# Side-chain changes in a minibinder against a Bacteroidota polyketide cyclase family protein

Target sequence: MEVKKEIIVNKSITEVWEVLGNQYGEAYKWARGLYHSEAHGLPKISGAICSNRTCDTSFGKLQEEVRVFKANEQLSYEVVKGFPSFIETGVNNWYLNEIGANRTKVTMHFVGKTEGFMGVIMGPMMKMNLKKGLGQALSDFKFYVENDKPSPEKLKDNKKNSKKLKAVA

Starting minibinder sequence: MSEAEKRAEMERNMREYLQDPMDRNMFRAMDIFFLENVDHDNLTEEEREVKEPAEINLRLIEEIES

The target is a Bacteroidota protein of the polyketide cyclase / dehydrase and lipid transport family, or possibly one domain of it. The site centres on a greasy helical surface formed by target Phe117, Met118, Met122, Pro124, Met125, Met126 and Met128. Target loops add Phe59, Pro84 and Phe86, while Asn129, Lys132, Gln136 and Lys160 supply polar groups. The 66-residue binder meets this site with three helices.

All structures and binding outcomes here come from computation, and none has been measured. Each mutant is made from and compared with the incumbent, the best design so far.

## 1. Glu36→Gln

Binder Glu36, in helix 2, forms a salt bridge with target Lys160. Changing it to glutamine leaves predicted binding about the same, and the starting design remains the incumbent. Gln36 finds no lasting partner, which suggests that the salt bridge contributes little.

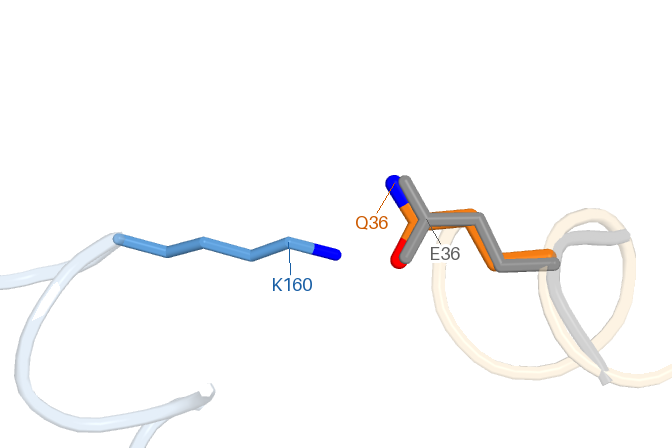
Glu36→Gln beside target Lys160, with the old side chain in gray, the new one in orange and the target in blue. The close-ups each come from a single predicted structure, whose polar contacts are dashed; a bond that most other predictions lack is treated as absent in the text.

## 2. Phe34→Asn

In helix 2, binder Phe34 lies against target Met125 and Met128. The change is predicted to weaken binding and is dropped. Asn34 touches target Met128 and Asn129 and hydrogen-bonds to the backbone of Met125 and Asn129, while binder Met30 loses its backbone hydrogen bond to Asn129. The new polar bonds probably cannot replace a ring covering methionines.

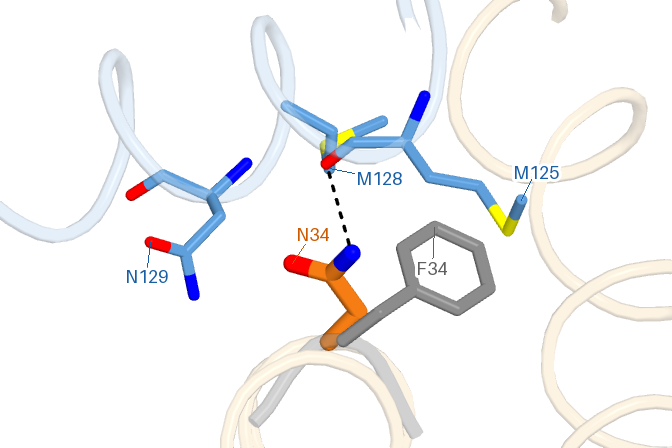
Phe34→Asn with target Met125, Met128 and Asn129.

## 3. Phe33→Asp

Binder Phe33, also in helix 2, contacts target Phe59, Asn129 and Lys132. This mutant is predicted to bind far worse, so phenylalanine stays. Asp33 makes a salt bridge with target Lys132 but gives up the ring's packing, and binder Asn37 trades its hydrogen bond to target Gln136 for one to Lys132. Nonpolar coverage appears to matter more here than charge pairing.

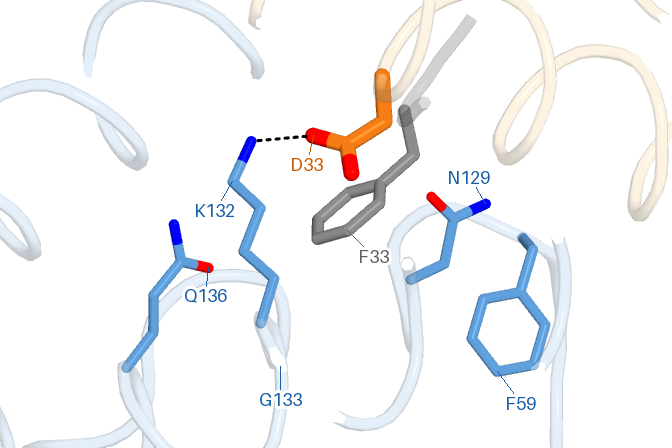
Phe33→Asp among target Phe59, Asn129, Lys132 and Gln136.

## 4. Glu46→Ala

From helix 3, binder Glu46 rests on target Met128. The predicted effect of alanine is neutral, and the change is not kept. Ala46 only grazes Met128, so this contact seems dispensable.

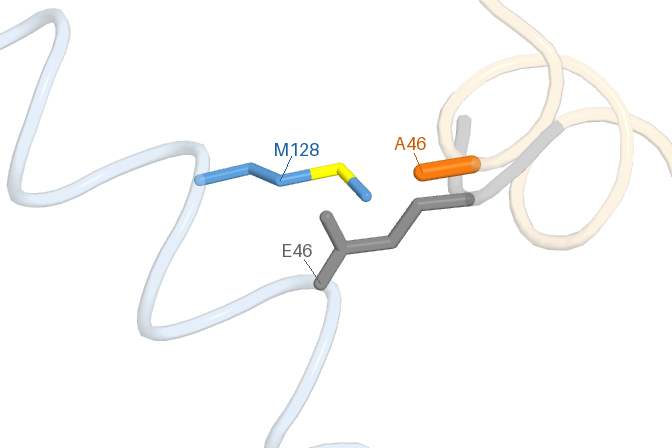
Glu46→Ala next to target Met128.

## 5. Asn13→Arg

Binder Asn13, in helix 1, sits against target Phe117. Arginine is predicted to strengthen binding, and this mutant becomes the incumbent. Arg13 has the same partner, so the contacts alone do not explain the gain. A longer side chain may cover the target's ring more fully.

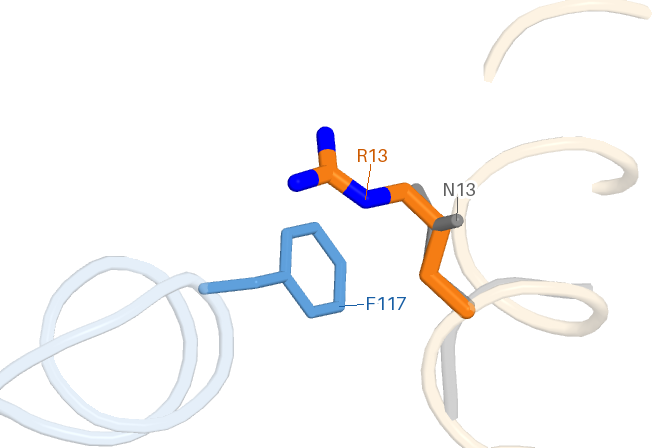
Asn13→Arg beside target Phe117.

## 6. Glu36→Asp and Val50→Trp

Binder Glu36 pairs with target Lys160, and Val50 in helix 3 nestles against target Pro124, Met125 and Met128. The double mutant underperforms in silico, and neither change is kept. Asp36 preserves the salt bridge, while Trp50 additionally reaches target Ile121 and Met122. Binder Tyr17 loses a hydrogen bond to the backbone of target Phe117, and binder Asn57 leaves Met122. The bulky indole may disturb the fit, although the two changes are not separated.

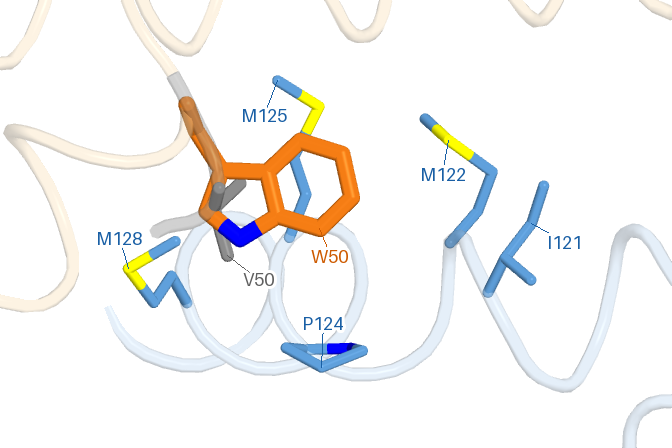
Val50→Trp among target Ile121, Met122, Pro124, Met125 and Met128.

## 7. Asp31→Glu

Binder Asp31, in helix 2, just brushes target Met122 and Met125. With glutamate, the design is predicted to bind about as well, and the incumbent stands. Glu31 settles against Met125, while binder Tyr17 loses target Phe117 and gains Phe86. These shifts may cancel out.

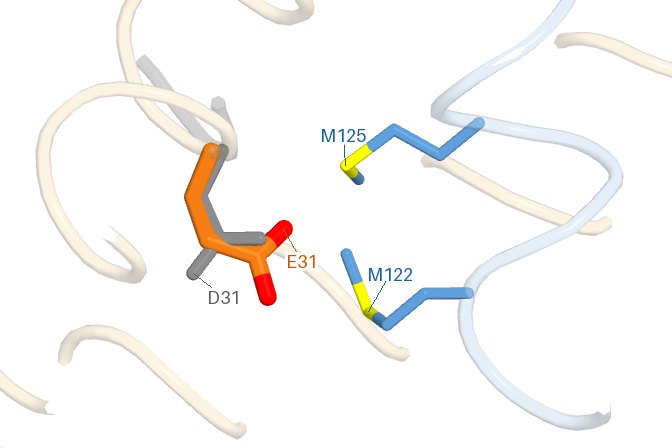
Asp31→Glu near target Met122 and Met125.

## 8. Phe33→Leu

In the incumbent, binder Phe33 lies along target Asn129, Lys132 and Gln136. The predicted effect of leucine is negative, so it is discarded. Leu33 retains only Asn129. Taken with the aspartate result, this suggests that the position needs the breadth of a ring as well as nonpolar character.

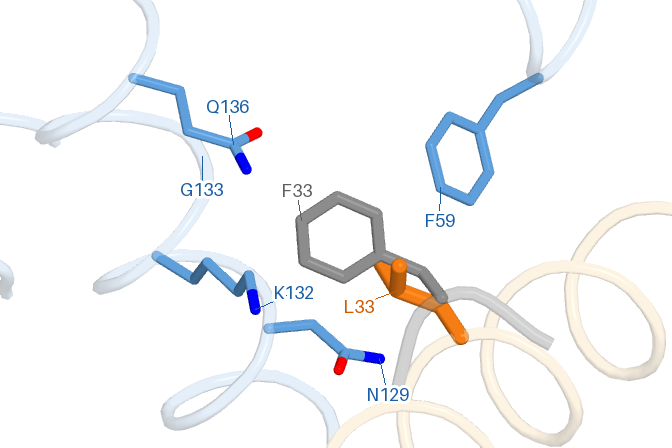
Phe33→Leu with target Phe59, Asn129, Lys132 and Gln136.

## 9. Met30→Phe and Asn57→Val

Binder Met30, in helix 2, touches target Met125 and Met126 and has a backbone hydrogen bond to Asn129. Binder Asn57, in helix 3, meets target Met122. Together the changes are predicted to weaken binding, and both are dropped. Phe30 keeps the old contacts and adds target Phe59, Pro84 and Phe86, while Val57 stays on Met122. The wider contact does not explain the loss. A rigid ring may fit less well than flexible methionine, or valine may suit the helix poorly.

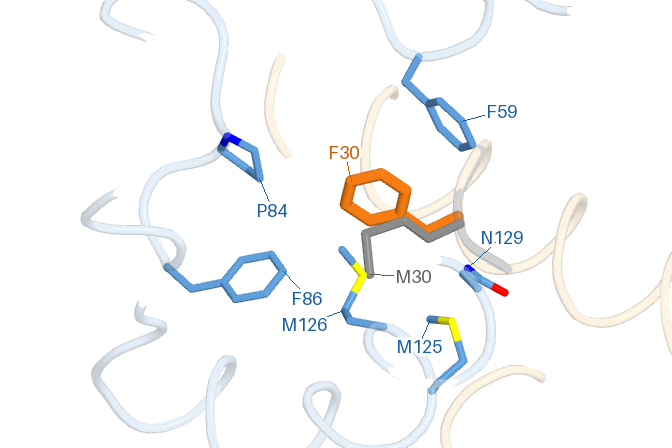
Met30→Phe among target Phe59, Pro84, Phe86, Met125, Met126 and Asn129.

## 10. Asn57→Ser

Binder Asn57, which leans on target Met122, now changes alone. The mutant performs on a par with the incumbent in silico and is not adopted. Ser57 has no persistent contact with the target, implying that the asparagine adds little.

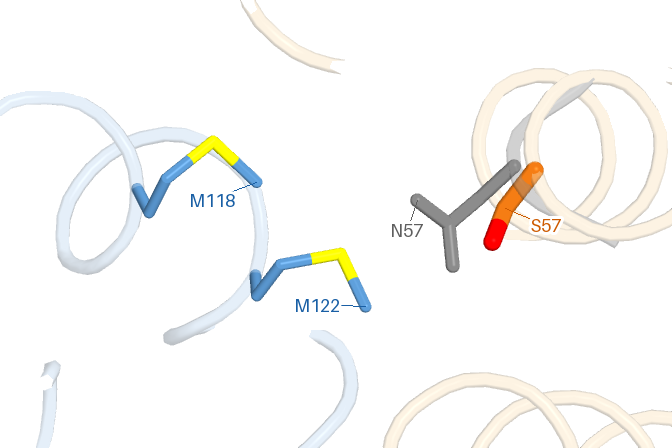
Asn57→Ser near target Met118 and Met122.

## 11. Asp20→Asn

Asp20 lies in a binder loop and makes no regular contact with the target. Predicted binding is essentially unchanged, and aspartate stays. Asn20 is equally detached, which probably explains why removing the charge matters so little.

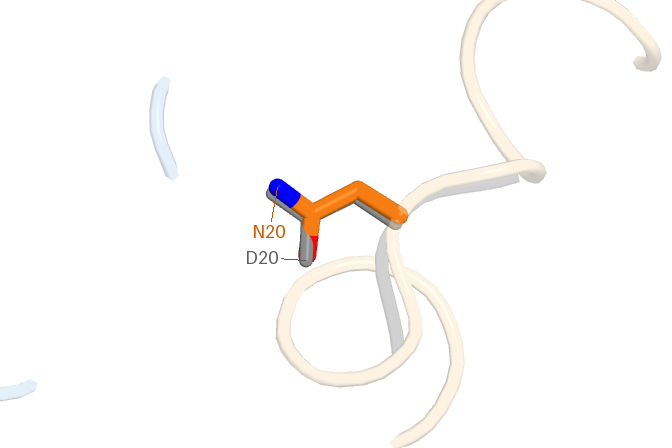
Asp20→Asn, with no target residue close enough to draw.

## 12. Tyr17→Val and Glu46→Ile

Binder Tyr17, in helix 1, lies against target Phe117 and Met118 and hydrogen-bonds to the Phe117 backbone. Binder Glu46 touches target Met128. The predicted effect is strongly negative, and the incumbent stands. Val17 holds only Met118, Ile46 stays on Met128, and binder Val50 and Asn57 lose target Pro124 and Met122, respectively. Since position 46 tolerates alanine, losing the tyrosine is the likelier cause, though isoleucine is not tested alone.

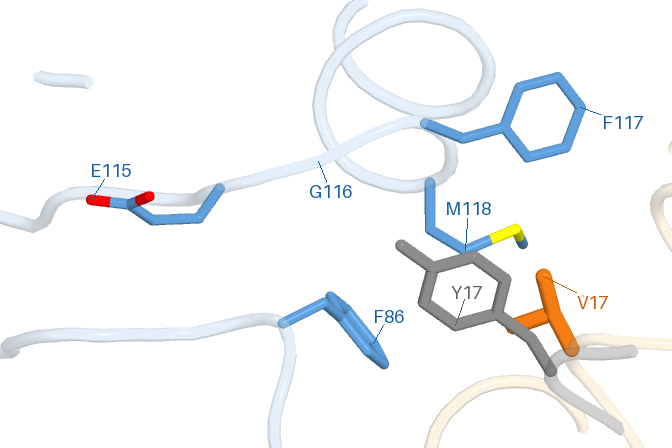
Tyr17→Val with target Phe86, Phe117 and Met118.

## 13. Pro53→Ile

Binder Pro53, within helix 3, makes only glancing contact with target Met122. The isoleucine mutant is predicted to bind far better and becomes the incumbent. Ile53 reaches target Ile121. Binder Met14, Met30 and Glu47 gain target Phe117, Met122 and Met128, respectively, while the Tyr17 hydrogen bond and the contacts of binder Met22 and Asn57 lapse. Isoleucine plausibly helps by adding nonpolar surface and by supplying the helical backbone NH that proline lacks.

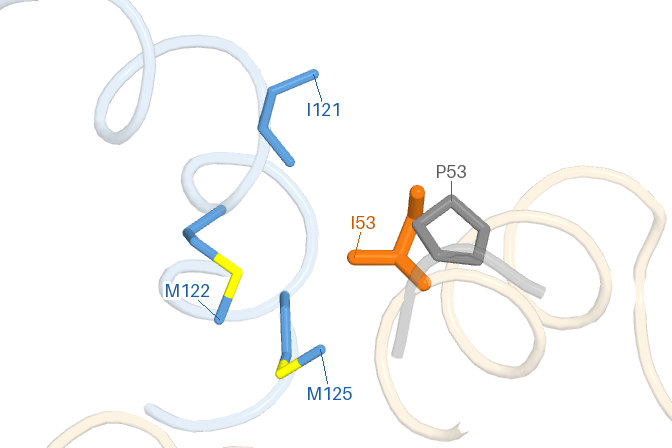
Pro53→Ile beside target Ile121, Met122 and Met125.

## 14. Met22→His

Binder Met22, in helix 2, has no stable target partner in the incumbent. Histidine makes no appreciable difference to predicted binding, and this mutant is set aside. His22 touches target Gly82 and hydrogen-bonds to its backbone, a gain that may only repay the cost of displacing water.

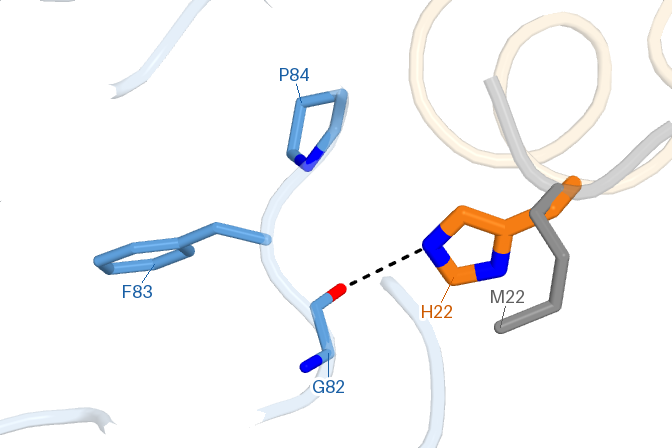
Met22→His near target Gly82, Phe83 and Pro84.

## 15. Tyr17→Gln and Glu47→Phe

Binder Tyr17 covers target Phe117 and Met118, and Glu47 in helix 3 meets target Met128. This mutant underperforms the incumbent in silico and is discarded. Gln17 keeps Met118 and hydrogen-bonds to target Ser85 but leaves Phe117. Phe47 stays on Met128, and binder Val50 loses target Pro124. The missing tyrosine ring is again a plausible cause, but the second change prevents a firm assignment.

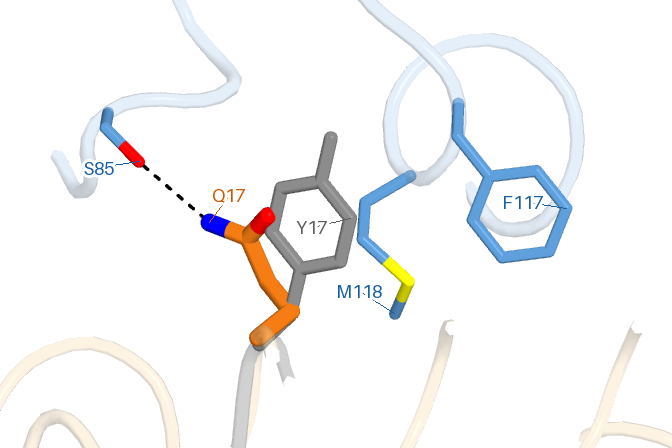
Tyr17→Gln with target Ser85, Phe117 and Met118.

## 16. Val50→Lys

Binder Val50 sits among target Pro124, Met125 and Met128. Lysine is predicted to weaken binding greatly, so valine remains. Lys50 keeps Pro124 and Met128 but loses Met125, and binder Met14 comes off target Phe117. Placing a charge in this greasy patch is probably costly. Together with the tryptophan mutant, the result points to a compact nonpolar side chain.

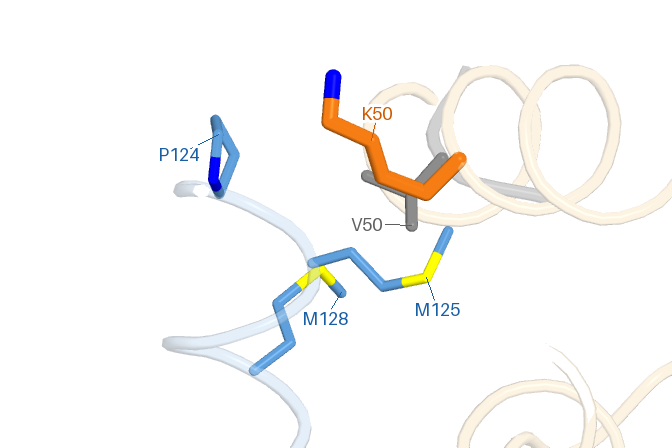
Val50→Lys against target Pro124, Met125 and Met128.

## 17. Met22→His and Phe27→Val

In helix 2, binder Met22 lacks a lasting contact, while Phe27 presses against target Phe86, Met118 and Met122. The double mutant outperforms the incumbent in silico and replaces it. His22 touches target Gly82 and hydrogen-bonds to the backbone of Gly82 and Phe83. Val27 keeps both methionines but releases Phe86, and binder Tyr17 gains a hydrogen bond to the backbone of target Ser85. Because histidine alone is neutral, the gain appears to need Val27, by itself or with His22. The smaller side chain may let the target loop settle closer.

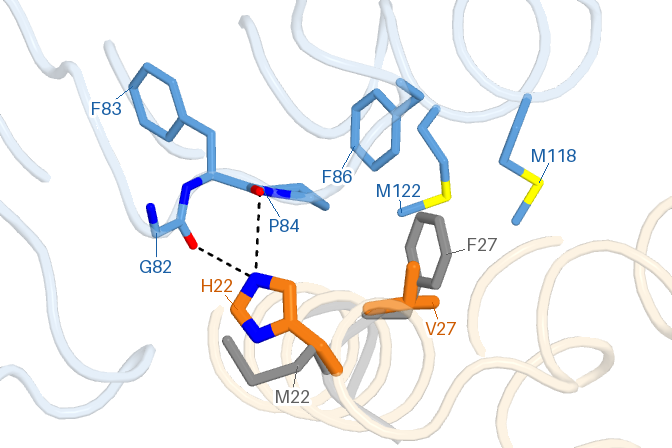
Phe27→Val and Met22→His with target Gly82, Phe83, Pro84, Phe86, Met118 and Met122.

## 18. Arg13→Trp

Binder Arg13 rests on target Phe117. The tryptophan mutant is predicted to bind about equally well, so arginine stays. Trp13 holds Phe117, while binder Met14 loses it. The tie suggests that arginine's advantage over asparagine owes more to size than to charge.

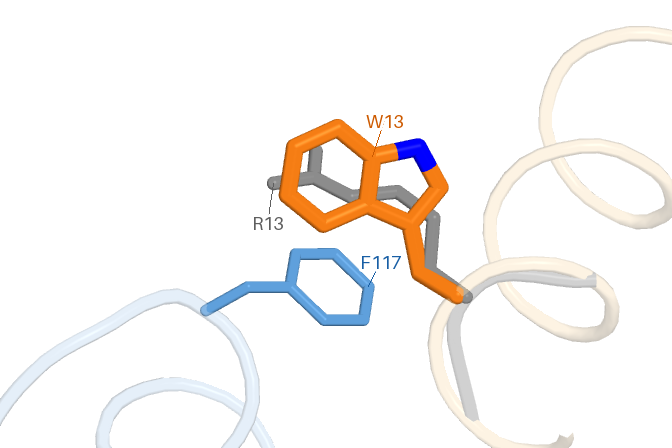
Arg13→Trp beside target Phe117.

## 19. Arg13→Tyr and Asp31→Met

Binder Arg13 contacts target Phe117, and binder Asp31 now lies against target Met125. The predicted effect of the pair is negative, and neither is kept. Tyr13 retains Phe117, and Met31 spans target Met122 and Met125. Binder Val27 loses target Met118 and Met122, while binder Met14 moves from Phe117 to Met118 and Ile121. Met31 may displace its neighbour from the methionine patch, but a cost from Tyr13 cannot be excluded.

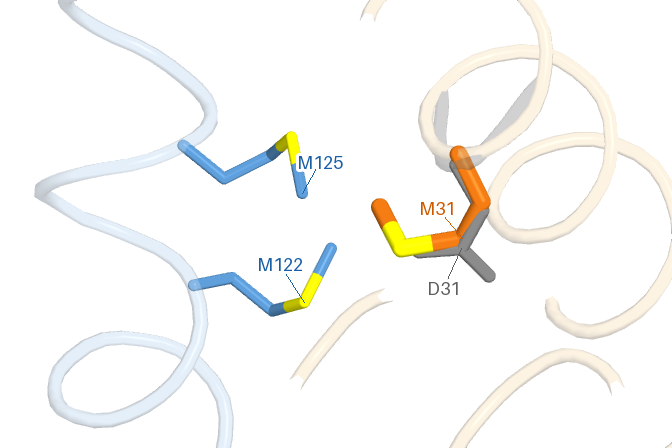
Asp31→Met next to target Met122 and Met125.

## The final design and what the target favors

The best design overall is mutant 17: MSEAEKRAEMERRMREYLQDPHDRNMVRAMDIFFLENVDHDNLTEEEREVKEIAEINLRLIEEIES

It carries Asn13→Arg, Met22→His, Phe27→Val and Pro53→Ile. It is predicted to bind far better than the start, and its interface is modelled with confidence.

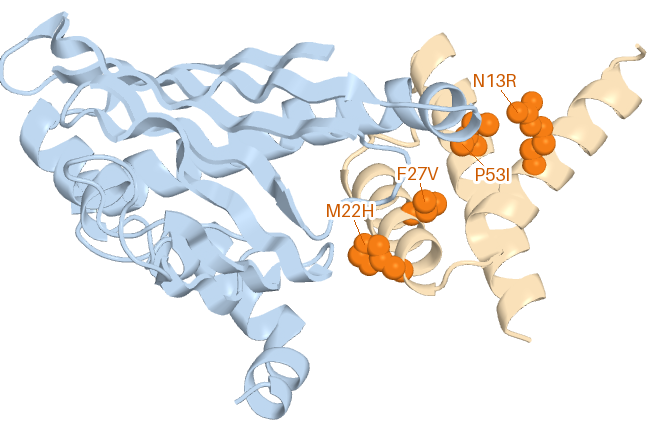
The whole final complex, with the target in pale blue, the binder in pale orange and side chains that differ from the start as orange spheres.

The predictions favor well-fitted nonpolar coverage of the target's methionine-rich surface. In binder helix 2, that means rings at Phe33 and Phe34, with Met30 and a compact Val27 alongside. In helix 3, they favor a small nonpolar residue at position 50 and isoleucine over proline at 53, facing target Ile121. In helix 1, a large side chain such as arginine or tryptophan at 13 suits target Phe117. Tyr17 also appears worth keeping, although that evidence comes from double mutants.

In the final model, binder Tyr17, His22 and Asp23 hydrogen-bond to the target loop from Gly82 to Phe86, with His22 favored only alongside Val27. Binder positions 20, 31, 36, 46 and 57 tolerate the single changes tried. The predictions disfavor trading the side chains at 33, 34 or 50 for polar or charged ones, even where a hydrogen bond or salt bridge results. Less certainly, they disfavor extra bulk at 30, 31 or 50 when it is nonpolar, even though such side chains reach more of the target.